# Designing a minibinder against a nucleotidyl transferase domain

The target is a polymerase nucleotidyl transferase domain-containing protein from Alphaproteobacteria. Its site spans helices, strands and connecting loops, and mixes hydrophobic with charged side chains.

Target sequence: MTSRLAPVLDELRRAAPDLQRRGIVHAGVFGSVARGDERPDSDIDIVIEYDVERIGDILDLVTVADAIGGMVRRRLPGSRVDVADACMLRPPVRAAVQRDAVYAF

Starting binder, 81 residues: MSRKLREHIELLQAILEALEDDESLKGFRKLGKKFIKKLAKARTPAEERKARRQAERVLDYFERQFRGDPRVERVVEEHEQ

Predicted starting complex, target first:
């Protein structure tokens, strides 16, 4: 079974200069894909961290999050992609990110 | 301002108010307030349609990011009723 982790990290790394210009300071994969125990129908869970001072307003953040989801779905068609904002994580999800996340940048 | 756009702005405001005491979300709330001010500047029917679409995108984002958060889910449920 070929893991989806490497292709997703590759897409995020390829996009990093653009994402960083748009205010994203870190992006990584967490959840089953990051742990290596994913099933074919598992969601791809992405976490992002951003610099508030480099974001214009919340629509700009929403737009870049949608772009991340879109680039990953183009690389891995048929995948469900969830892009999570690190500062909004509830404690169980935050613990999972801290334990498992693999950052592209 | 159209009724749909006003309803979206009120919901966005209510969500930010529900999160007022959370210091970890101060930056997020700042970005939200700036966006709400922009929405309120729409004047023409075309500007209002664009503002409404943008507000819907942001509300979808809030619901995804705050899934399972009782502070936000309560506000969303109350507004839909």
């Amino acid at each position: 079974m070929t893991s989806r982790l490497a292709p997703v990290l590759d897409e995020l790394r390829r996009a990093a200069p653009d994402l960083q210009r748009r205010g994203i300071v870190h992006a990584g994969v967490f959840g089953s894909v990051a742990r290596g125990d994913e099933r074919p129908d598992s969601d791809i869970d992405i976490v992002i961290e951003y610099d508030v001072e480099r974001i214009g307003d919340i629509l700009d953040l929403v737009t870049v999050a949608d772009a991340i989801g879109g680039m990953v779905r183009r690389r891995l068609p048929g995948s469900r992609v969830d892009v999570a904002d690190a500062c909004m994580l509830r404690p169980p999800v935050r613990a999972a990110v801290q334990r498992d996340a693999v950052y592209a940048f | 301002m159209s009724r749909k756009l006003r309803e979206h702005i009120e919901l966005l405001q209510a969500i930010l108010e529900a999160l007022e005491d959370d210091e970890s979300l101060k930056g997020f709330r700042k970005l939200g307030k700036k966006f709400i001010k922009k929405l309120a500047k729409a004047r023409t029917p075309a500007e209002e349609r664009k503002a409404r679409r943008q507000a819907e995108r942001v509300l979808d984002y809030f619901e995804r990011q705050f899934r399972g958060d009782p502070r936000v889910e309560r506000v969303v449920e109350e507004h839909e009723q």

All structures and binding outcomes here are computed from models of the complex, not measured. Each design makes substitutions in the incumbent, the best binder so far, and is compared with it. Target residues are labelled as such; all others are the binder's.

## Design 1

Q: What do K30R and F62Y do to the starting binder?

A: They are predicted to strengthen binding, and both carry forward in the new incumbent. R30, in helix 2, keeps lysine's salt bridge to target E53. Y62, in helix 3, rests against target I58 as phenylalanine does. The partners are unchanged, so the contacts do not explain the gain.

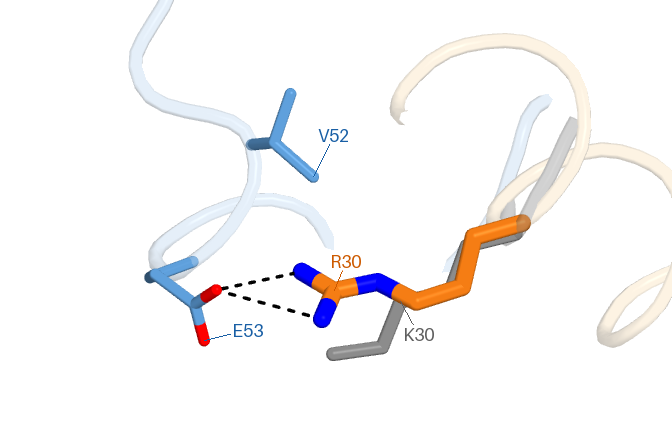
K30R beside target V52 and E53, with the old side chain gray, the new one orange and target residues blue. Each close-up shows one of several predicted models, with close polar atoms joined by dashes; only those that persist from model to model count as bonds in the text.

## Design 2

Q: How does the binder fare with Q54E and Y61T?

A: It is predicted to bind worse, so the incumbent stays. Both positions lie in helix 3. E54 still meets target L59, but brings a charge to that hydrophobic neighbor. The short T61 keeps target V62 and loses target M88, although Y62 picks up both. Q65 also loses its hydrogen bond to the backbone of target D85. Either substitution could be responsible.

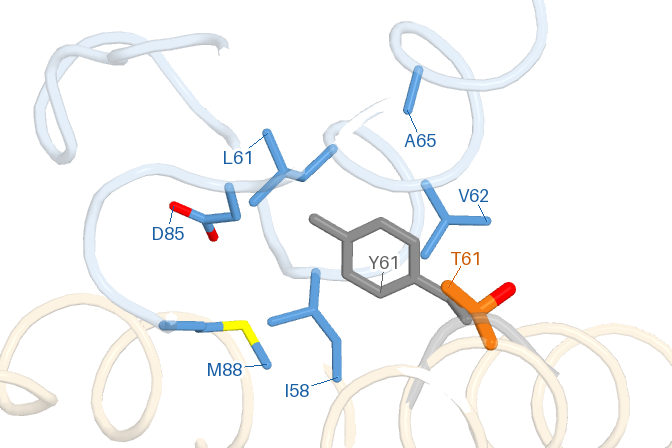
Y61T with target I58, L61, V62, A65, D85 and M88.

## Design 3

Q: What follows from F28L, R30L and P70A?

A: Predicted binding is about the same, and none is kept. L28, in helix 2, covers target I58 and M88 as phenylalanine does. L30 gives up the salt bridge to target E53 and only grazes target V52, suggesting that the bridge is dispensable. Position 70, in helix 4, makes no lasting contact either way.

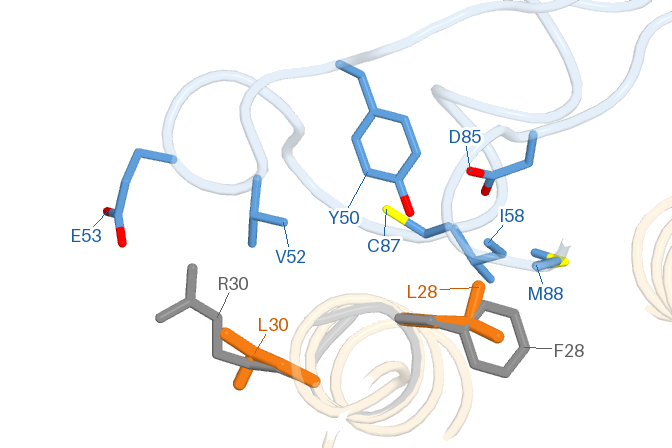
F28L and R30L near target V52, E53, I58 and M88.

## Design 4

Q: What is the effect of F35W with R57I?

A: The pair is predicted to weaken binding greatly and is dropped. W35, in helix 2, retains target D57, I58 and L59. In helix 3, R57 packs against target V62, hydrogen bonds to target T63 and forms a salt bridge with target D66; isoleucine can make neither polar link. L31 also loses target Y50 and its backbone hydrogen bond to target I58, perhaps displaced by the larger ring nearby.

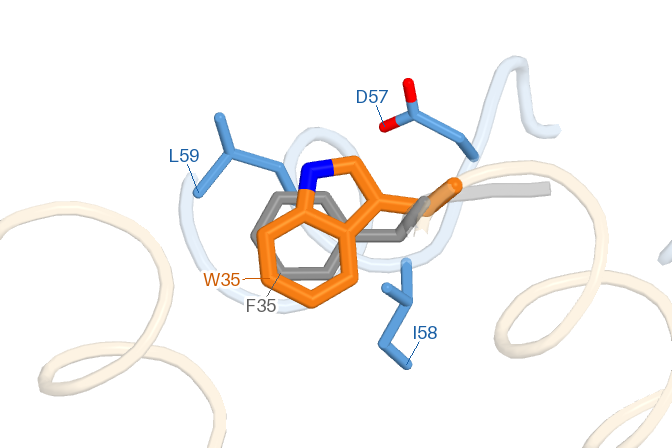
F35W against target D57, I58 and L59.

## Design 5

Q: How do G27N, L31F and F66Q compare with the incumbent?

A: This design is predicted to bind far worse and is set aside. In helix 2, L31 nestles among target Y50, V52, I55, D57 and I58. F31 reaches target L61 but loses target D57 and the backbone hydrogen bond to target I58, which suggests a poorer fit. The additions do not compensate: N27 settles against target V52, and Q66, in helix 3, hydrogen bonds to the backbone of target M88.

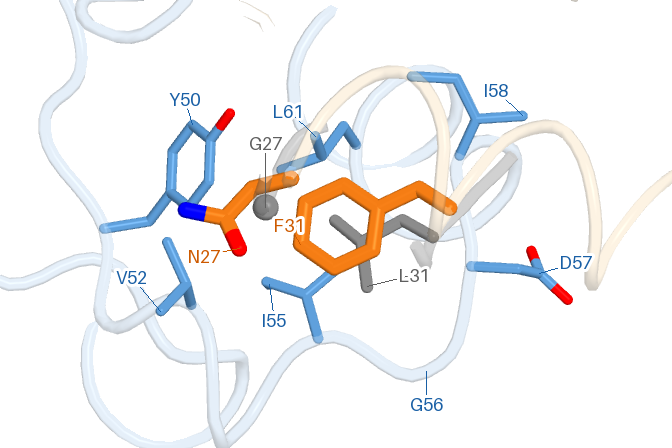
L31F and G27N with target Y50, V52, I55, D57, I58 and L61.

## Design 6

Q: What happens with L25A and Y62W?

A: A large weakening of binding is predicted, so neither is kept. The loop residue L25 covers target C87 and M88, whereas alanine only brushes target C87. W62 stays on target I58, but L31 loses its backbone hydrogen bond and F35 loses target D57. Reduced hydrophobic cover, crowding by tryptophan, or both could explain the result.

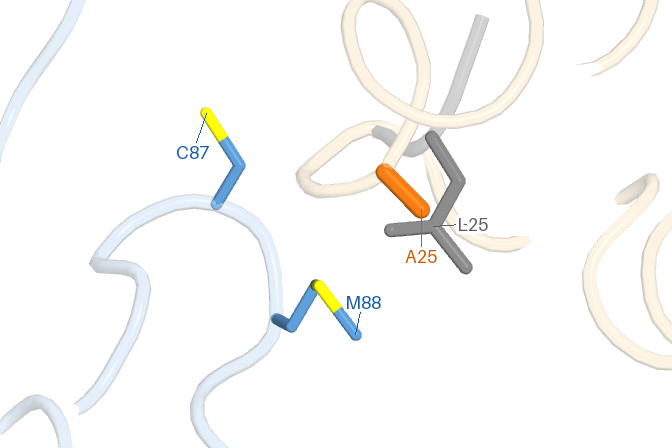
L25A beside target C87 and M88.

## Design 7

Q: What comes of F35P and F66Y?

A: They are predicted to weaken binding, and the incumbent stands. P35 still meets target D57, I58 and L59, and Y66 still meets target M88. Y61 and Q65 even gain packing, so the contacts give no clear cause. Proline lacks a backbone NH and may disturb helix 2.

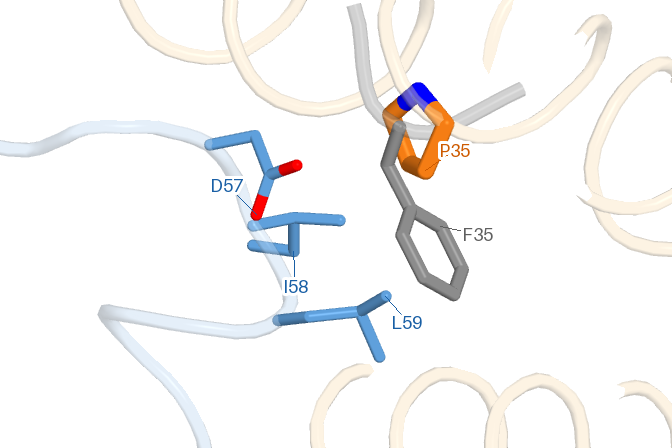
F35P with target D57, I58 and L59.

## Design 8

Q: How does the binder respond to G32A and Y62M?

A: Binding is predicted to be essentially unchanged, and the incumbent remains. In helix 2, alanine turns glycine's glancing touch on target I58 into packing. M62 holds the same target residue as tyrosine, so an aromatic ring seems unnecessary there.

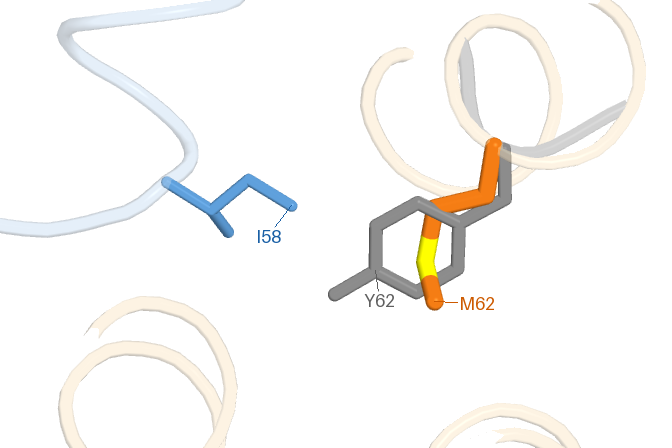
Y62M against target I58.

## Design 9

Q: What do S24Q, F28E and Y62I change?

A: The design is predicted to bind about as well and is not adopted. Q24, in a loop, stays peripheral, and I62 keeps target I58. E28 leaves target I58 but packs against target Y50, C87 and M88. Its hydrogen bond to target Y50 may offset repulsion from target D85. Elsewhere, L31 loses target Y50 and R57 its hydrogen bond to target T63, with no evident net cost.

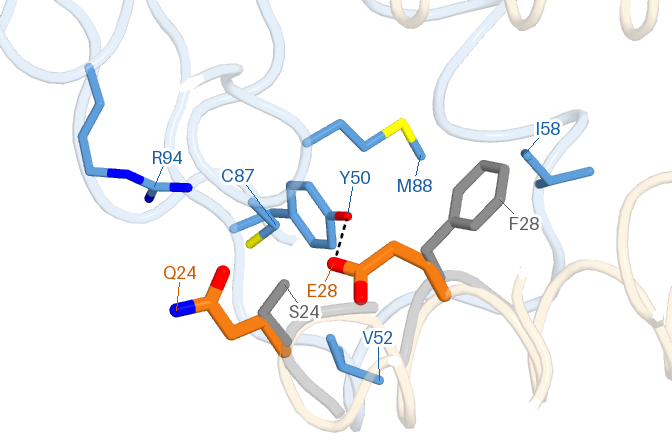
F28E and S24Q with target Y50, I58, C87, M88 and R94.

## Design 10

Q: What is the result of K34I, K38R and Q54L?

A: Binding is predicted to weaken, and all are dropped. In helix 2, I34 trades lysine's hydrogen bond to the backbone of target G56 for packing against target D57, an acidic partner poorly suited to isoleucine. R38 preserves the salt bridge to target D57, and L54 stays on target L59. R57 again loses target T63. The change at 34 is a plausible cause, though it is not isolated.

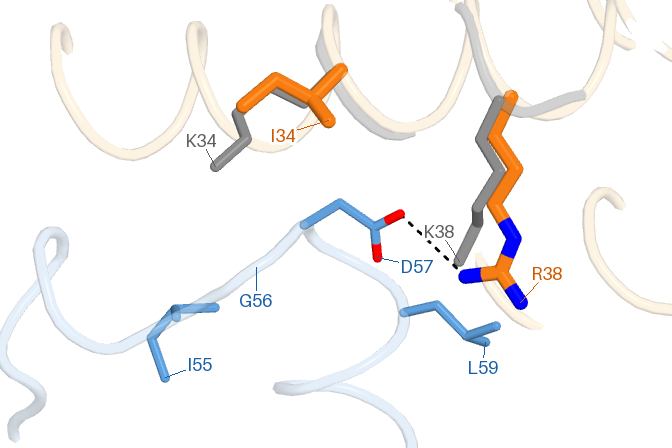
K34I and K38R near target G56, D57 and L59.

## Design 11

Q: Where do L31H, R64K and Q65M leave the binder?

A: It is predicted to bind much worse, so the incumbent holds. H31 adds hydrogen bonds to the backbone of target V52 and I55, but loses target Y50 and puts a polar ring in hydrophobic surroundings. In helix 3, K64 fails to keep arginine's salt bridge to target D66. M65 still touches target M88 but lacks the amide that lets glutamine hydrogen bond to the backbone of target V83 and D85. Any of these may contribute.

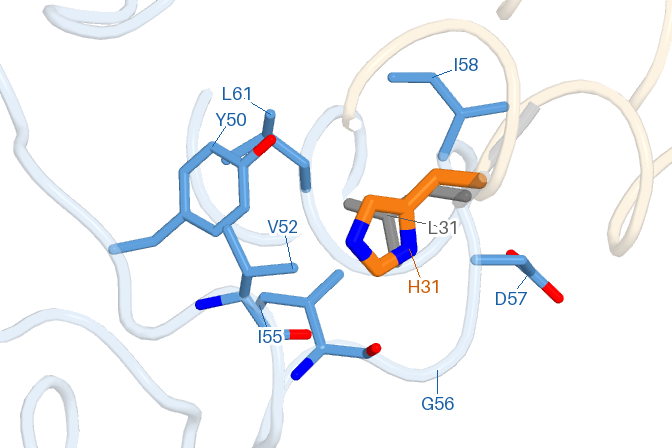
L31H among target Y50, V52, I55, D57 and I58.

## Design 12

Q: What do G32Y and R57W do together?

A: They are predicted to weaken binding sharply and are discarded. Y32 finds no stable partner. W57 spreads over target L59, V62, T63 and D66, but without arginine's hydrogen bond or salt bridge. Broader packing seems a poor replacement for charge pairing, although bulk at 32 may also matter.

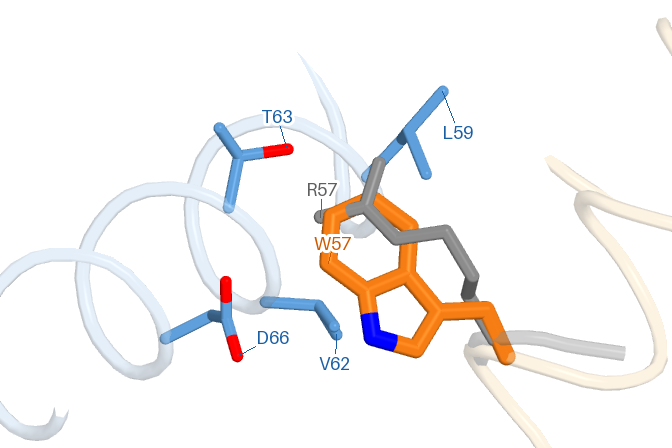
R57W over target L59, V62, T63 and D66.

## Design 13

Q: How does L31V with G32I fare?

A: Worse binding is predicted, and the incumbent is retained. The shorter V31 keeps only target I58 and loses the backbone hydrogen bond. I32 gains packing on target I58, but F28 loses it, and F35 loses target D57 and L59. These neighboring β-branched residues may seat helix 2 less well, despite added contacts from R57 and Y61.

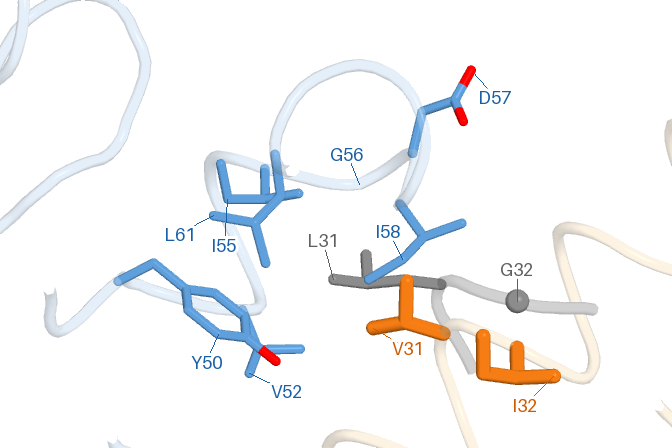
L31V and G32I with target Y50, V52, I55, D57 and I58.

## Design 14

Q: What follows from S24G, F28W and G32S?

A: Predicted binding stays roughly level, and none carries forward. G24 and S32 only graze target C87 and I58, respectively, like the residues they replace. W28 keeps target M88, while both it and Y62 lose target I58. Position 28 appears to accept very different side chains.

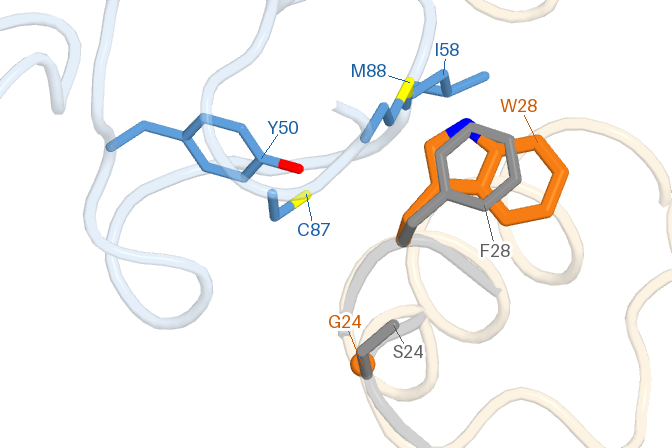
F28W and S24G near target Y50, I58, C87 and M88.

## Design 15

Q: What is the effect of R30K, L31Q and R57E?

A: The binder is predicted to bind far worse, leaving the incumbent in place. K30 makes no lasting contact, although design 3 tolerates losing that salt bridge. Q31 retains only packing on target I58, without the backbone hydrogen bond. E57 reverses the charge that pairs with target D66 and merely skims target L59 and V62. Positions 31 and 57 are the likelier causes.

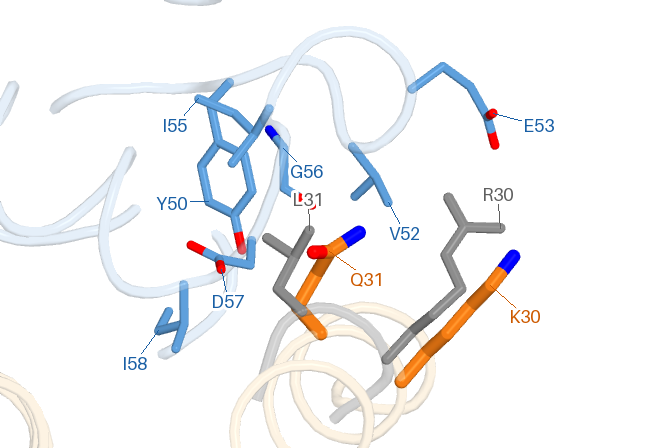
L31Q and R30K with target Y50, V52, E53, I55 and I58.

## Design 16

Q: How do F28P, R64Y and F66L compare with the incumbent?

A: This design is predicted to bind better and becomes the incumbent. P28 leaves target I58 and sits against target C87 and M88. Y64 exchanges the salt bridge to target D66 for packing and a hydrogen bond with target D82, on a strand. L66 keeps target M88. Y61 gains target I58 and D85, and Y62 gains target M88, while L31 loses target Y50 and R57 loses target T63. A closer fit along the strand and adjoining loop may explain the gain, but no substitution can be credited alone.

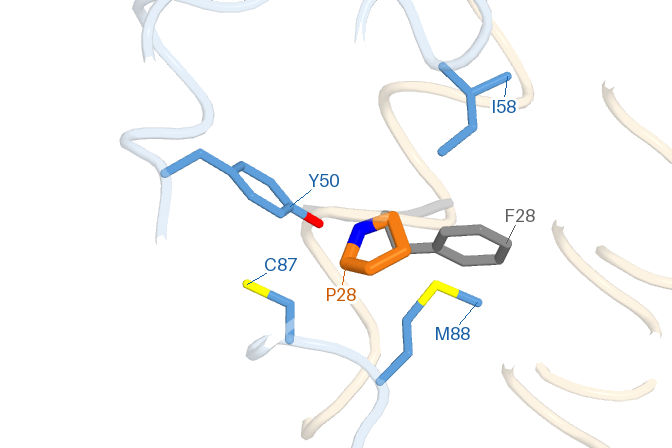
F28P with target Y50, I58, C87 and M88.

## What the target wants from a binder

Design 16 is the best overall. It carries F28P, K30R, F62Y, R64Y and F66L, has a confidently modelled interface, and is predicted to bind far better than the start.

Final binder: MSRKLREHIELLQAILEALEDDESLKGPRRLGKKFIKKLAKARTPAEERKARRQAERVLDYYEYQLRGDPRVERVVEEHEQ

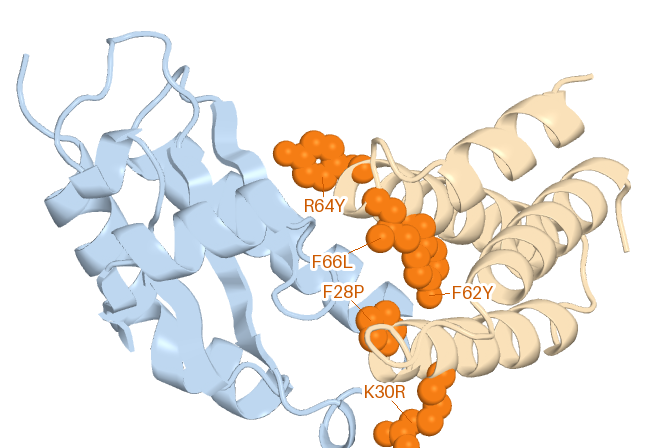
The final complex, with the target pale blue, the binder pale orange and side chains that differ from the start as orange spheres.

Because the substitutions come in groups, preferences at single positions are inferences. The predictions favor hydrophobic cover over two target patches: L31, F35, V58 and Y61 around target I58 and its neighbors, and L25, P28 and L66 around target M88. Leucine at 31, with its backbone hydrogen bond to target I58, and arginine at 57, paired with target D66, look especially important. Every design replacing either is predicted to bind worse.

Around these, the predictions favor K34 for the backbone of target G56, a positive charge at 38 for target D57, and Q65 for the backbone of target V83 and D85. Q54 stays beside target L59, and Y64 usefully reaches toward target D82. Positions 24, 28 and 30 appear permissive, and 62 accepts tyrosine, methionine or isoleucine.

The predictions argue against bulky residues at 32, tryptophan or proline at 35, tryptophan at 62, glutamine or tyrosine at 66, and shortening L25 or Y61. They also argue against adding contacts at the expense of the fit at 31 or the charge pair at 57.